# Designing a minibinder for a Pseudomonas histone acetyltransferase

The target is a histone acetyltransferase from Pseudomonas.

Target sequence: MVDSSSITYVLHYSPAPDECQGSRTSPLHLINGLQDTHSYQRLYREIGGEWGWGRQRDWQPMQWAQHLSKPDIQGWIMYWAGQANGFFELRRQQDESVEIYYFGVAKALQGQGLGHALIQHAVTAAKAMTKKTIWLKTSSTDHPAALGLYLRAGFKVMRVVPKDTPLQGAEPCTFHVRP

Starting binder sequence: DKEEEVKLKAIISVFNAEREGIISEKKADEYFKLLSKKVKDPEKLEKLLKKLASLIENGKKKEAKKEIEKIVKSN

Here is the predicted structure of the unmutated complex.
């Protein structure tokens, strides 16, 4: 893999005042990941497999259940048309900020506005977890559409760091999120 | 890396153009995808982005739209 494009963008949720008021979250069928750890595992593998998410790839549903039961972690599954086909994971960090750590919608459903609805639900859930910063990281390499999604949702790019820069409180790898 | 910095500026410029009503949401989505690709000449692109930013700032929407199309086509 060519390393020349490995830049991490750090984005903070910081909407303009009118963006905050102009959004009603579209209804989505969301369930807590603890209620369906098999689907959560599958979604991680399917959505993350295209982008090299690796560290939890071999986790079994019991490992996911132990992880998702931690008070600083929330995983949510989106159901659409009777199938689990998107998810996000929130992690409260030591500084009490909340990172949207995983976020994705199945490839077959991209382009239908579901990513926008899902990111709004992720922000709403993150606001319930903290009064501090809500933030995310994304790679420069494969997701200009993801960056556009986050910008429209009210996120702003706060830092641009090289891949090899240590990240505060982060896992060793940076994850991509498909809109 | 200069290429990645300029790519980011381009994507933000497209977002700002959409927000100002210069291009539609559909066009912005198209342009995000096209601007994710390899940048042939980062210094040229940065120059064009500065011109685009000036056109948007001065309310020259027709010219800004044409400039965005040139930027996307040339990359």
């Amino acid at each position: 893999m060519v390393d020349s494009s490995s830049i991490t963008y750090v984005l903070h949720y910081s909407p303009a005042p009118d963006e905050c008021q102009g959004s009603r979250t579209s209804p989505l069928h969301l369930i807590n990941g603890l209620q369906d750890t098999h689907s959560y595992q599958r979604l991680y593998r399917e959505i993350g497999g295209e982008w090299g998410w690796g560290r939890q790839r071999d986790w079994q549903p019991m490992q996911w259940a132990q992880h998702l039961s931690k008070p600083d972690i929330q995983g949510w599954i989106m159901y659409w048309a009777g199938q689990a086909n998107g998810f996000f994971e929130l992690r409260r960090q030591q500084d009490e900020s909340v990172e949207i750590y995983y976020f994705g919608v199945a490839k077959a459903l991209q382009g239908q506005g579901l990513g926008h609805a899902l990111i709004q639900h992720a922000v709403t859930a993150a606001k319930a977890m903290t009064k501090k910063t809500i933030w995310l990281k994304t790679s420069s390499t494969d997701h200009p559409a993801a960056l556009g999604l986050y910008l429209r949702a009210g996120f702003k790019v706060m830092r641009v760091v090289p891949k090899d820069t240590p990240l505060q409180g982060a896992e060793p790898c940076t994850f991509h999120v498909r809109p | 890396d200069k290429e990645e910095e300029v790519k980011l500026k381009a994507i933000i410029s497209v977002f700002n153009a959409e927000r100002e009503g210069i291009i539609s949401e559909k066009k912005a989505d198209e342009y995000f995808k096209l601007l994710s690709k390899k940048v042939k000449d980062p210094e040229k692109l940065e120059k064009l982005l500065k011109k685009l930013a000036s056109l948007i700032e001065n309310g020259k929407k027709k010219e800004a739209k044409k400039e965005i199309e040139k930027i996307v086509k040339s990359n």

Every structure and every change in binding described here is computed, not measured.

## Phe15Tyr

Problem: With the starting binder as the reference, what does Phe15Tyr in its first helix do?

Solution: Computed binding stays about level, so the reference stands. Phe15 rests against the target's Leu151 and Arg152. Tyrosine keeps those contacts and adds a hydrogen bond to the target's Glu19, perhaps too exposed to water to count for much.

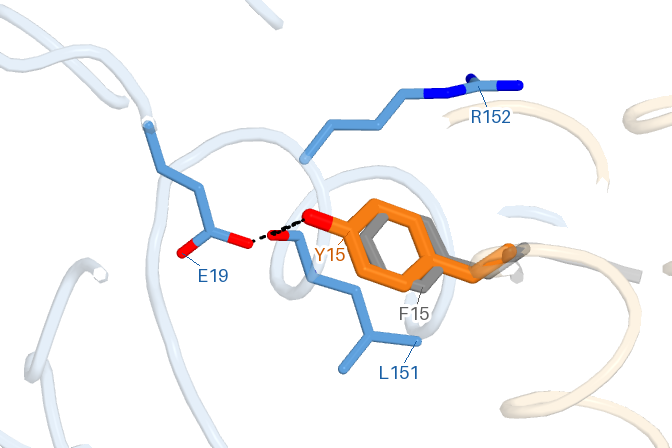
Phe15Tyr beside target Glu19, Leu151 and Arg152, with the old side chain gray, the new one orange and target residues blue. These views use one predicted model apiece and draw its polar contacts as dashes; a bond that most other predictions lack is treated as absent in the text.

## Glu18Asn

Problem: How does the binder fare with Glu18Asn, a turn further along that helix?

Solution: The mutant ranks far worse and is dropped. Glu18 forms a salt bridge with the target's Arg152, which the shorter, neutral asparagine cannot do. That loss may be why the model finds no reliable binding position.

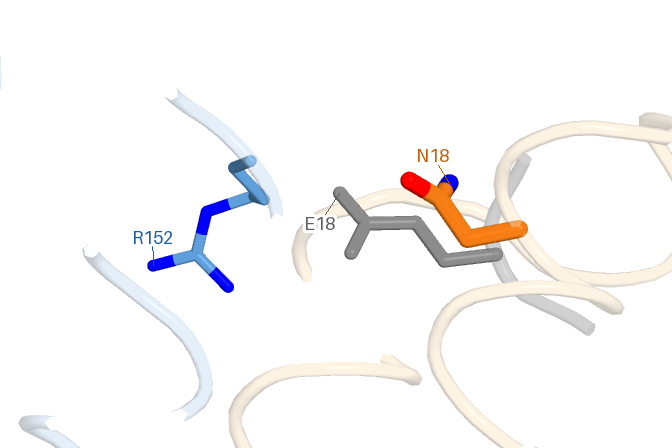
Glu18Asn with target Arg152.

## Asp1Pro + Glu25Gln

Problem: What follows from Asp1Pro + Glu25Gln, at the binder's N-terminus and in its second helix?

Solution: The ranking hardly moves, and neither replacement is kept. Asp1 only grazes the target's Ile7, while proline lies against the target's Ser5. Binder residue 25 just brushes the target's Arg152 as either glutamate or glutamine.

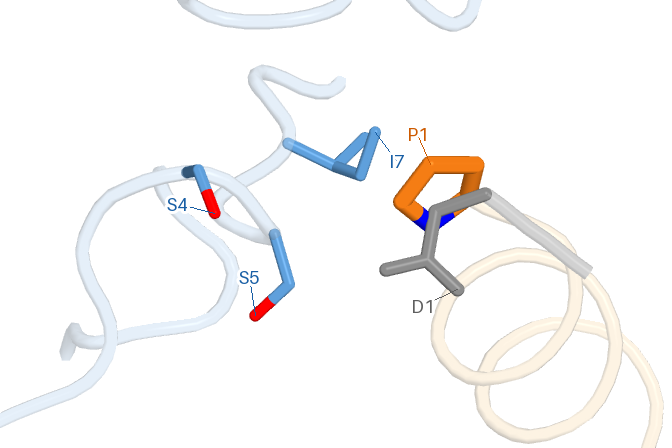
Asp1Pro with target Ser4, Ser5 and Ile7.

## Glu4Leu

Problem: What happens with Glu4Leu, early in the binder's first helix?

Solution: Computed binding goes up, and this mutant becomes the reference. Glu4 touches the target's Ile7; leucine also reaches Val160, Val161 and Pro162. This nonpolar patch probably suits a hydrocarbon side chain better than a charged one.

The binder also shifts. Its Leu8 trades the target's Tyr9 for Val160, its Ile11 picks up Tyr9, its Glu25 settles against Arg152, and its Ser36 leaves Pro144. The gain may therefore extend beyond the leucine itself.

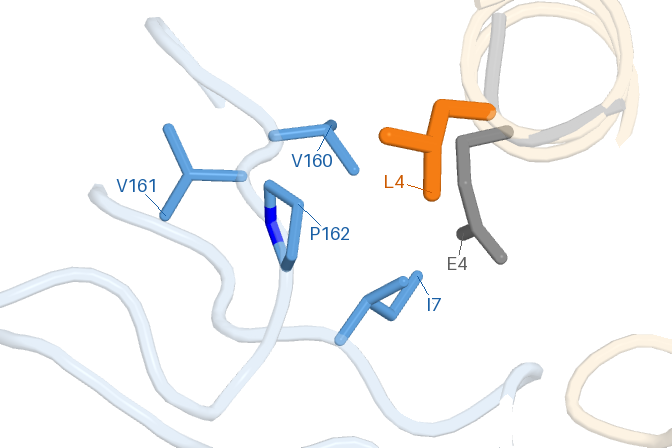
Glu4Leu with target Ile7, Val160, Val161 and Pro162, the old binder laid onto the new pose.

## Phe15Lys

Problem: How does Phe15Lys in the binder's first helix compare with the reference?

Solution: It is predicted to impair binding, so Phe15 stays. Lysine keeps contact with the target's Leu151 and forms a salt bridge to Glu19, but it stops packing against Arg152 and brings a positive charge near Lys156. The binder's Leu8 also loses the target's Val160. Since tyrosine is tolerated here, an aromatic ring seems worth more than the new charge pair.

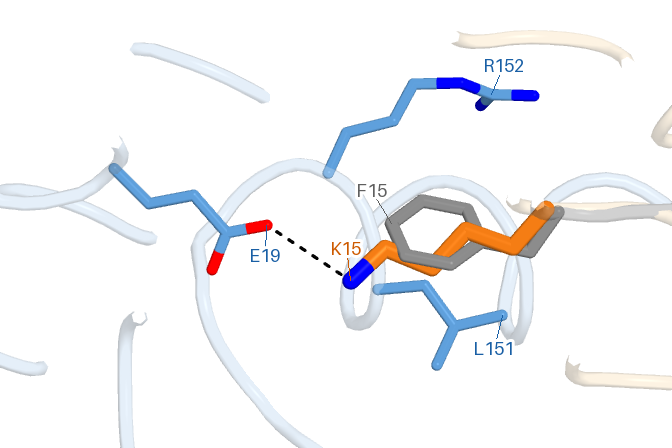
Phe15Lys with target Glu19, Leu151 and Arg152.

## Glu18Gly

Problem: What is the effect of Glu18Gly on the binder?

Solution: Computed binding goes down sharply, and the reference is unchanged. Glu18 both leans on the target's Arg152 and pairs with its charge. Glycine has no side chain for either job and can loosen a helix. No dependable pose emerges.

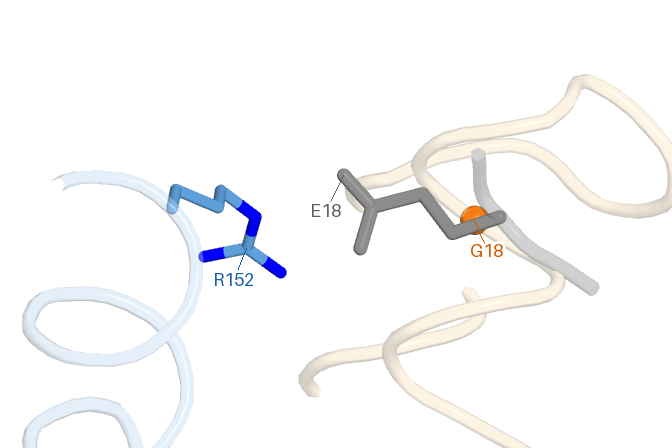
Glu18Gly with target Arg152, the mutant laid onto the earlier pose.

## Asp29Asn

Problem: Does Asp29Asn in the binder's second helix change the prediction?

Solution: Yes, it ranks much worse and is discarded. Asp29 touches the target's Ala145 and makes a salt bridge to Arg152, whereas the mutant cannot be placed with confidence. Asparagine is almost the same size as aspartate, which points to the missing charge as the cause.

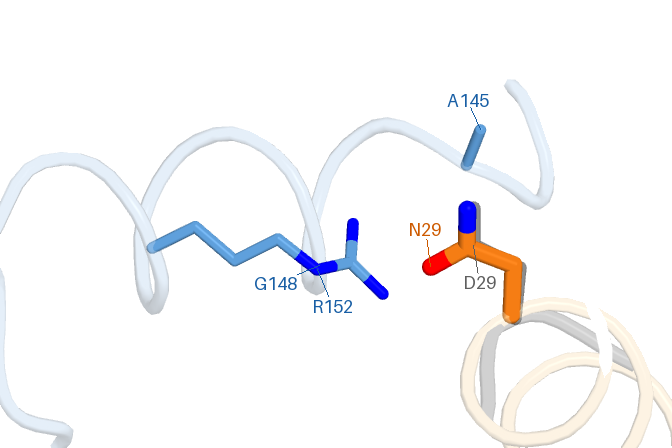
Asp29Asn with target Ala145, Gly148 and Arg152, the mutant laid onto the earlier pose.

## Glu18Arg

Problem: Where does the binder rank with the charge reversal Glu18Arg?

Solution: It ranks far worse than the reference, which keeps its place. The replacement removes the salt bridge to the target's Arg152 and would likely repel that residue, though the predicted complex is too uncertain to show this.

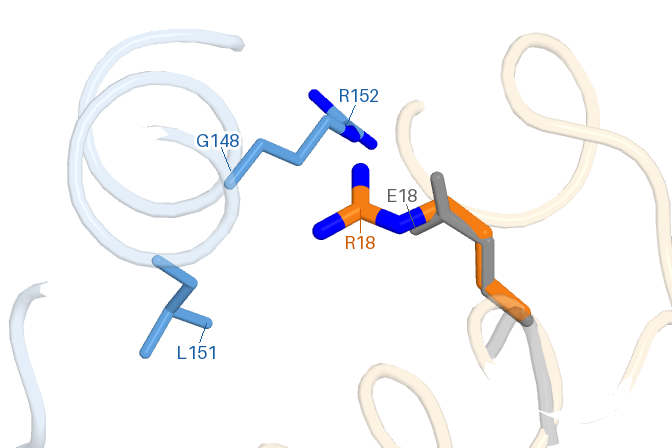
Glu18Arg with target Gly148, Leu151 and Arg152, the mutant laid onto the earlier pose.

## Glu18Trp

Problem: What does a large aromatic ring, from Glu18Trp, do for the binder?

Solution: It is predicted to impair binding severely and is not kept. Tryptophan can stack against arginine, but here it yields no trustworthy pose. Bulk apparently cannot stand in for glutamate's salt bridge to the target's Arg152.

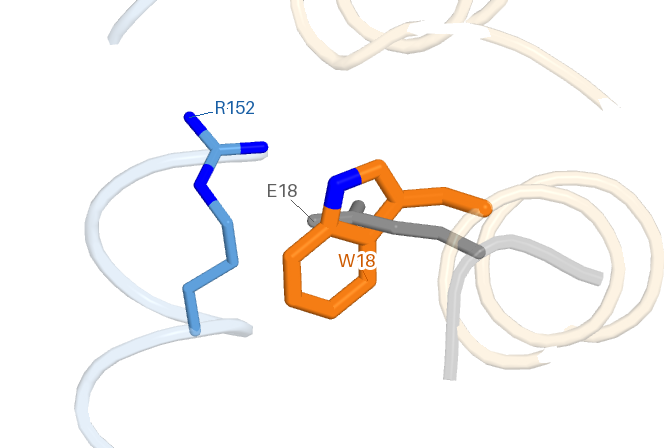
Glu18Trp with target Arg152.

## Asp1Ser

Problem: How does Asp1Ser at the binder's N-terminus fare?

Solution: Predicted binding is essentially unchanged, and Asp1 remains. Neither aspartate nor serine holds a lasting contact with the target, so there is probably little to gain or lose.

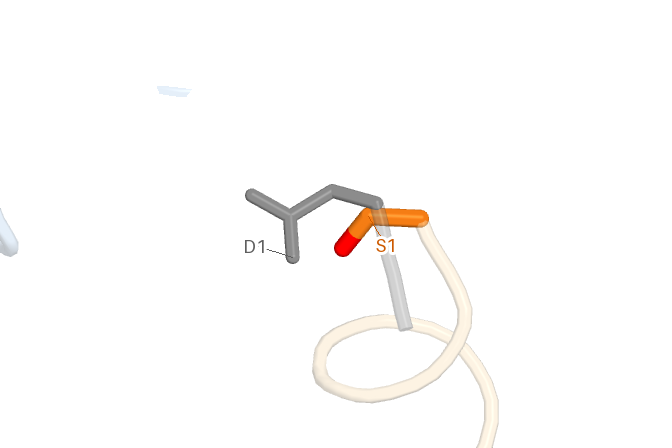
Asp1Ser, with no target residue close enough to be drawn.

## Glu18Asp

Problem: What comes of Glu18Asp, which shortens the binder's side chain but keeps its charge?

Solution: Computed binding goes down steeply, so Glu18 is retained. Aspartate is just one methylene group shorter, yet the binder no longer docks convincingly. Together with the other replacements here, this suggests that pairing with the target's Arg152 takes both glutamate's charge and its reach.

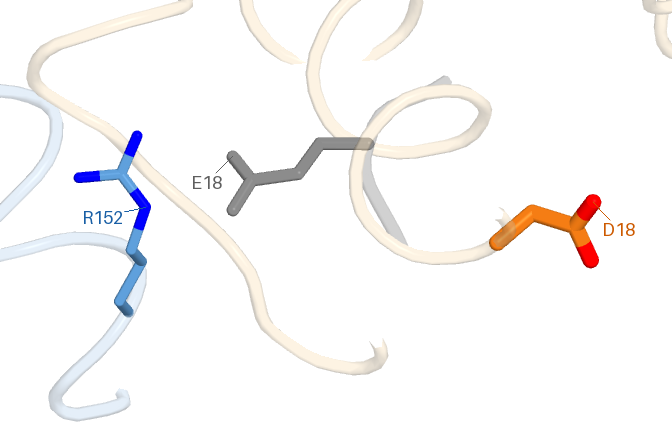
Glu18Asp with target Arg152, the mutant laid onto the earlier pose.

## Lys7Glu

Problem: What does the charge reversal Lys7Glu do in the binder's first helix?

Solution: It is predicted to improve binding greatly, and the mutant becomes the reference. Lys7 lies against the target's Ile7. Glutamate keeps that contact, reaches the target's Val160 and hydrogen bonds to its Tyr9, which the binder's Ser36 now touches too. A carboxylate is a good acceptor for a tyrosine hydroxyl, which plausibly explains part of the gain.

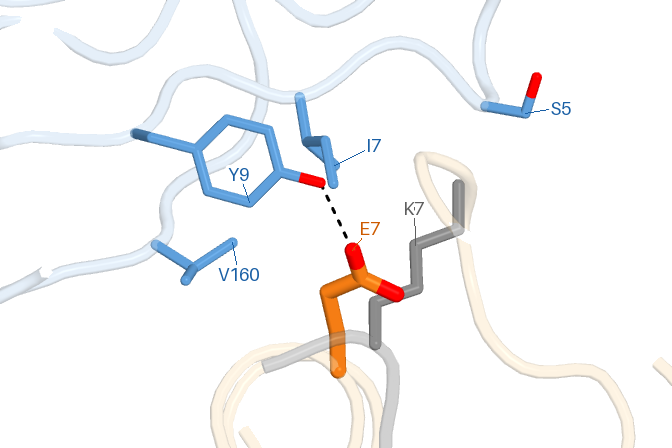
Lys7Glu with target Ser5, Ile7, Tyr9 and Val160.

## Leu8Lys + Phe32Tyr

Problem: What is the result of Leu8Lys + Phe32Tyr, one in each of the binder's first two helices?

Solution: The mutant ranks better, and both replacements enter the reference. Leu8 sits on the target's Val157 and Val160. Lysine's long side chain keeps those contacts, extends to Met158 and hydrogen bonds to that residue's backbone. Tyr32 covers the target's Leu147, Gly148 and Leu151, as Phe32 does.

Elsewhere, the binder's Glu7 gains packing with the target's Tyr9, and its Glu18 with Arg152. Neither replacement is tested alone, so the credit cannot be divided.

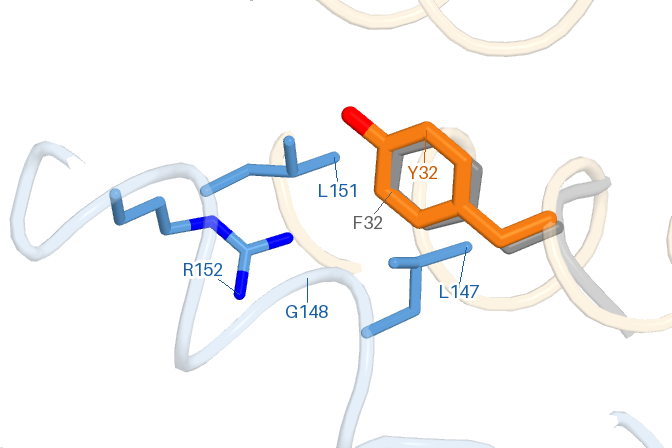
Phe32Tyr with target Leu147, Gly148, Leu151 and Arg152.

## Asp29Glu

Problem: How does the binder respond to Asp29Glu, which lengthens an acid in its second helix?

Solution: Computed binding goes down, so Asp29 stays. Glutamate preserves the salt bridge to the target's Arg152 and adds contact with Ala145, but the binder's Glu18 stops packing against Arg152. The extra length may disturb the fit around that arginine.

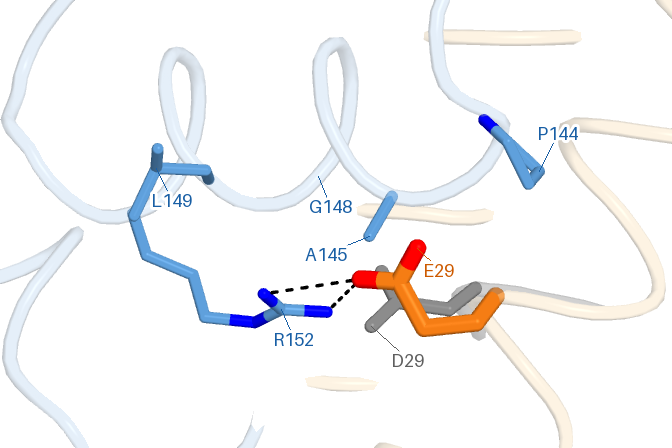
Asp29Glu with target Pro144, Ala145, Gly148, Leu149 and Arg152.

## Lys8Ile + Glu25Tyr

Problem: What happens when the binder takes Lys8Ile + Glu25Tyr, in its first and second helices?

Solution: The pair ranks far worse and is set aside, with no credible pose. In the reference, Lys8 contacts the target's Val157, Met158 and Val160, while Glu25 meets Arg152 through packing, a salt bridge and a backbone hydrogen bond. Isoleucine cannot make lysine's side-chain hydrogen bond to Met158, and tyrosine lacks glutamate's charge. Either loss, or both, could be responsible.

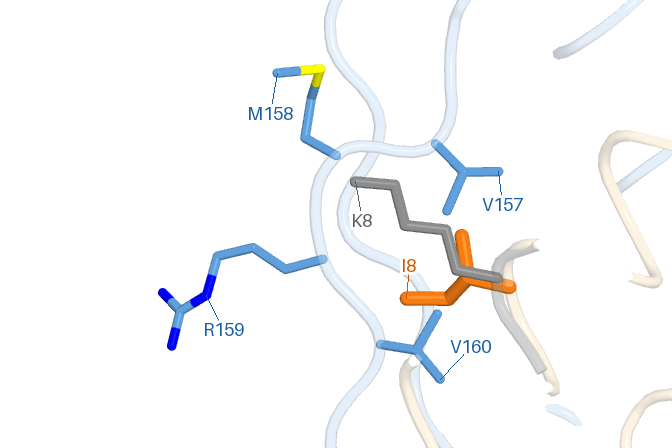
Lys8Ile with target Val157, Met158, Arg159 and Val160, the mutant laid onto the earlier pose.

## The resulting design

The best design carries Glu4Leu + Lys7Glu + Leu8Lys + Phe32Tyr. It ranks far better than the starting binder, and its interface is predicted with confidence.

Final binder sequence: DKELEVEKKAIISVFNAEREGIISEKKADEYYKLLSKKVKDPEKLEKLLKKLASLIENGKKKEAKKEIEKIVKSN

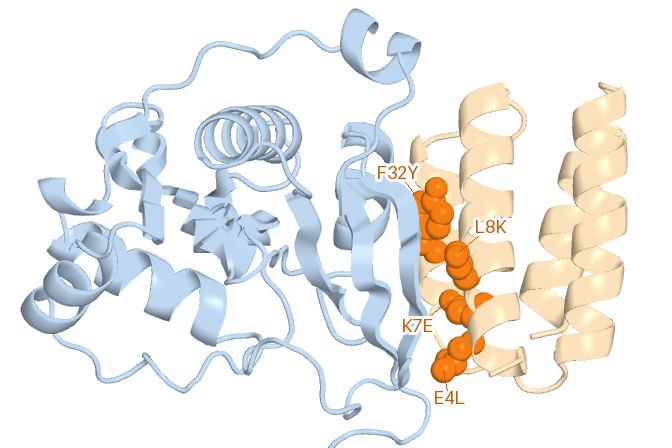
The final complex, with the target pale blue, the binder pale orange and side chains that differ from the start as orange spheres.

## What this target wants from a binder

The predictions favor acids around the target's Arg152, supplied by the binder's Glu18, Glu25 and Asp29. Position 18 prefers glutamate to every alternative tried, and position 29 prefers aspartate. Glu25 is less certain, since it is never replaced alone.

Along the target's strands, they favor a nonpolar residue such as leucine at binder position 4, facing Val160 to Pro162, and glutamate at position 7 to hydrogen bond with Tyr9. Lysine at position 8 reaches the target's Met158 backbone, though its predicted benefit is seen only alongside Tyr32.

Aromatic rings at binder positions 15 and 32 cover the target's helical surface from Leu147 to Arg152, with the binder's Ile11 bridging Tyr9 and Leu147. Binder position 1 appears to matter little.

The predictions argue against neutralizing or resizing the acids at positions 18 and 29, reversing the charge at 18, or trading the ring at 15 for lysine.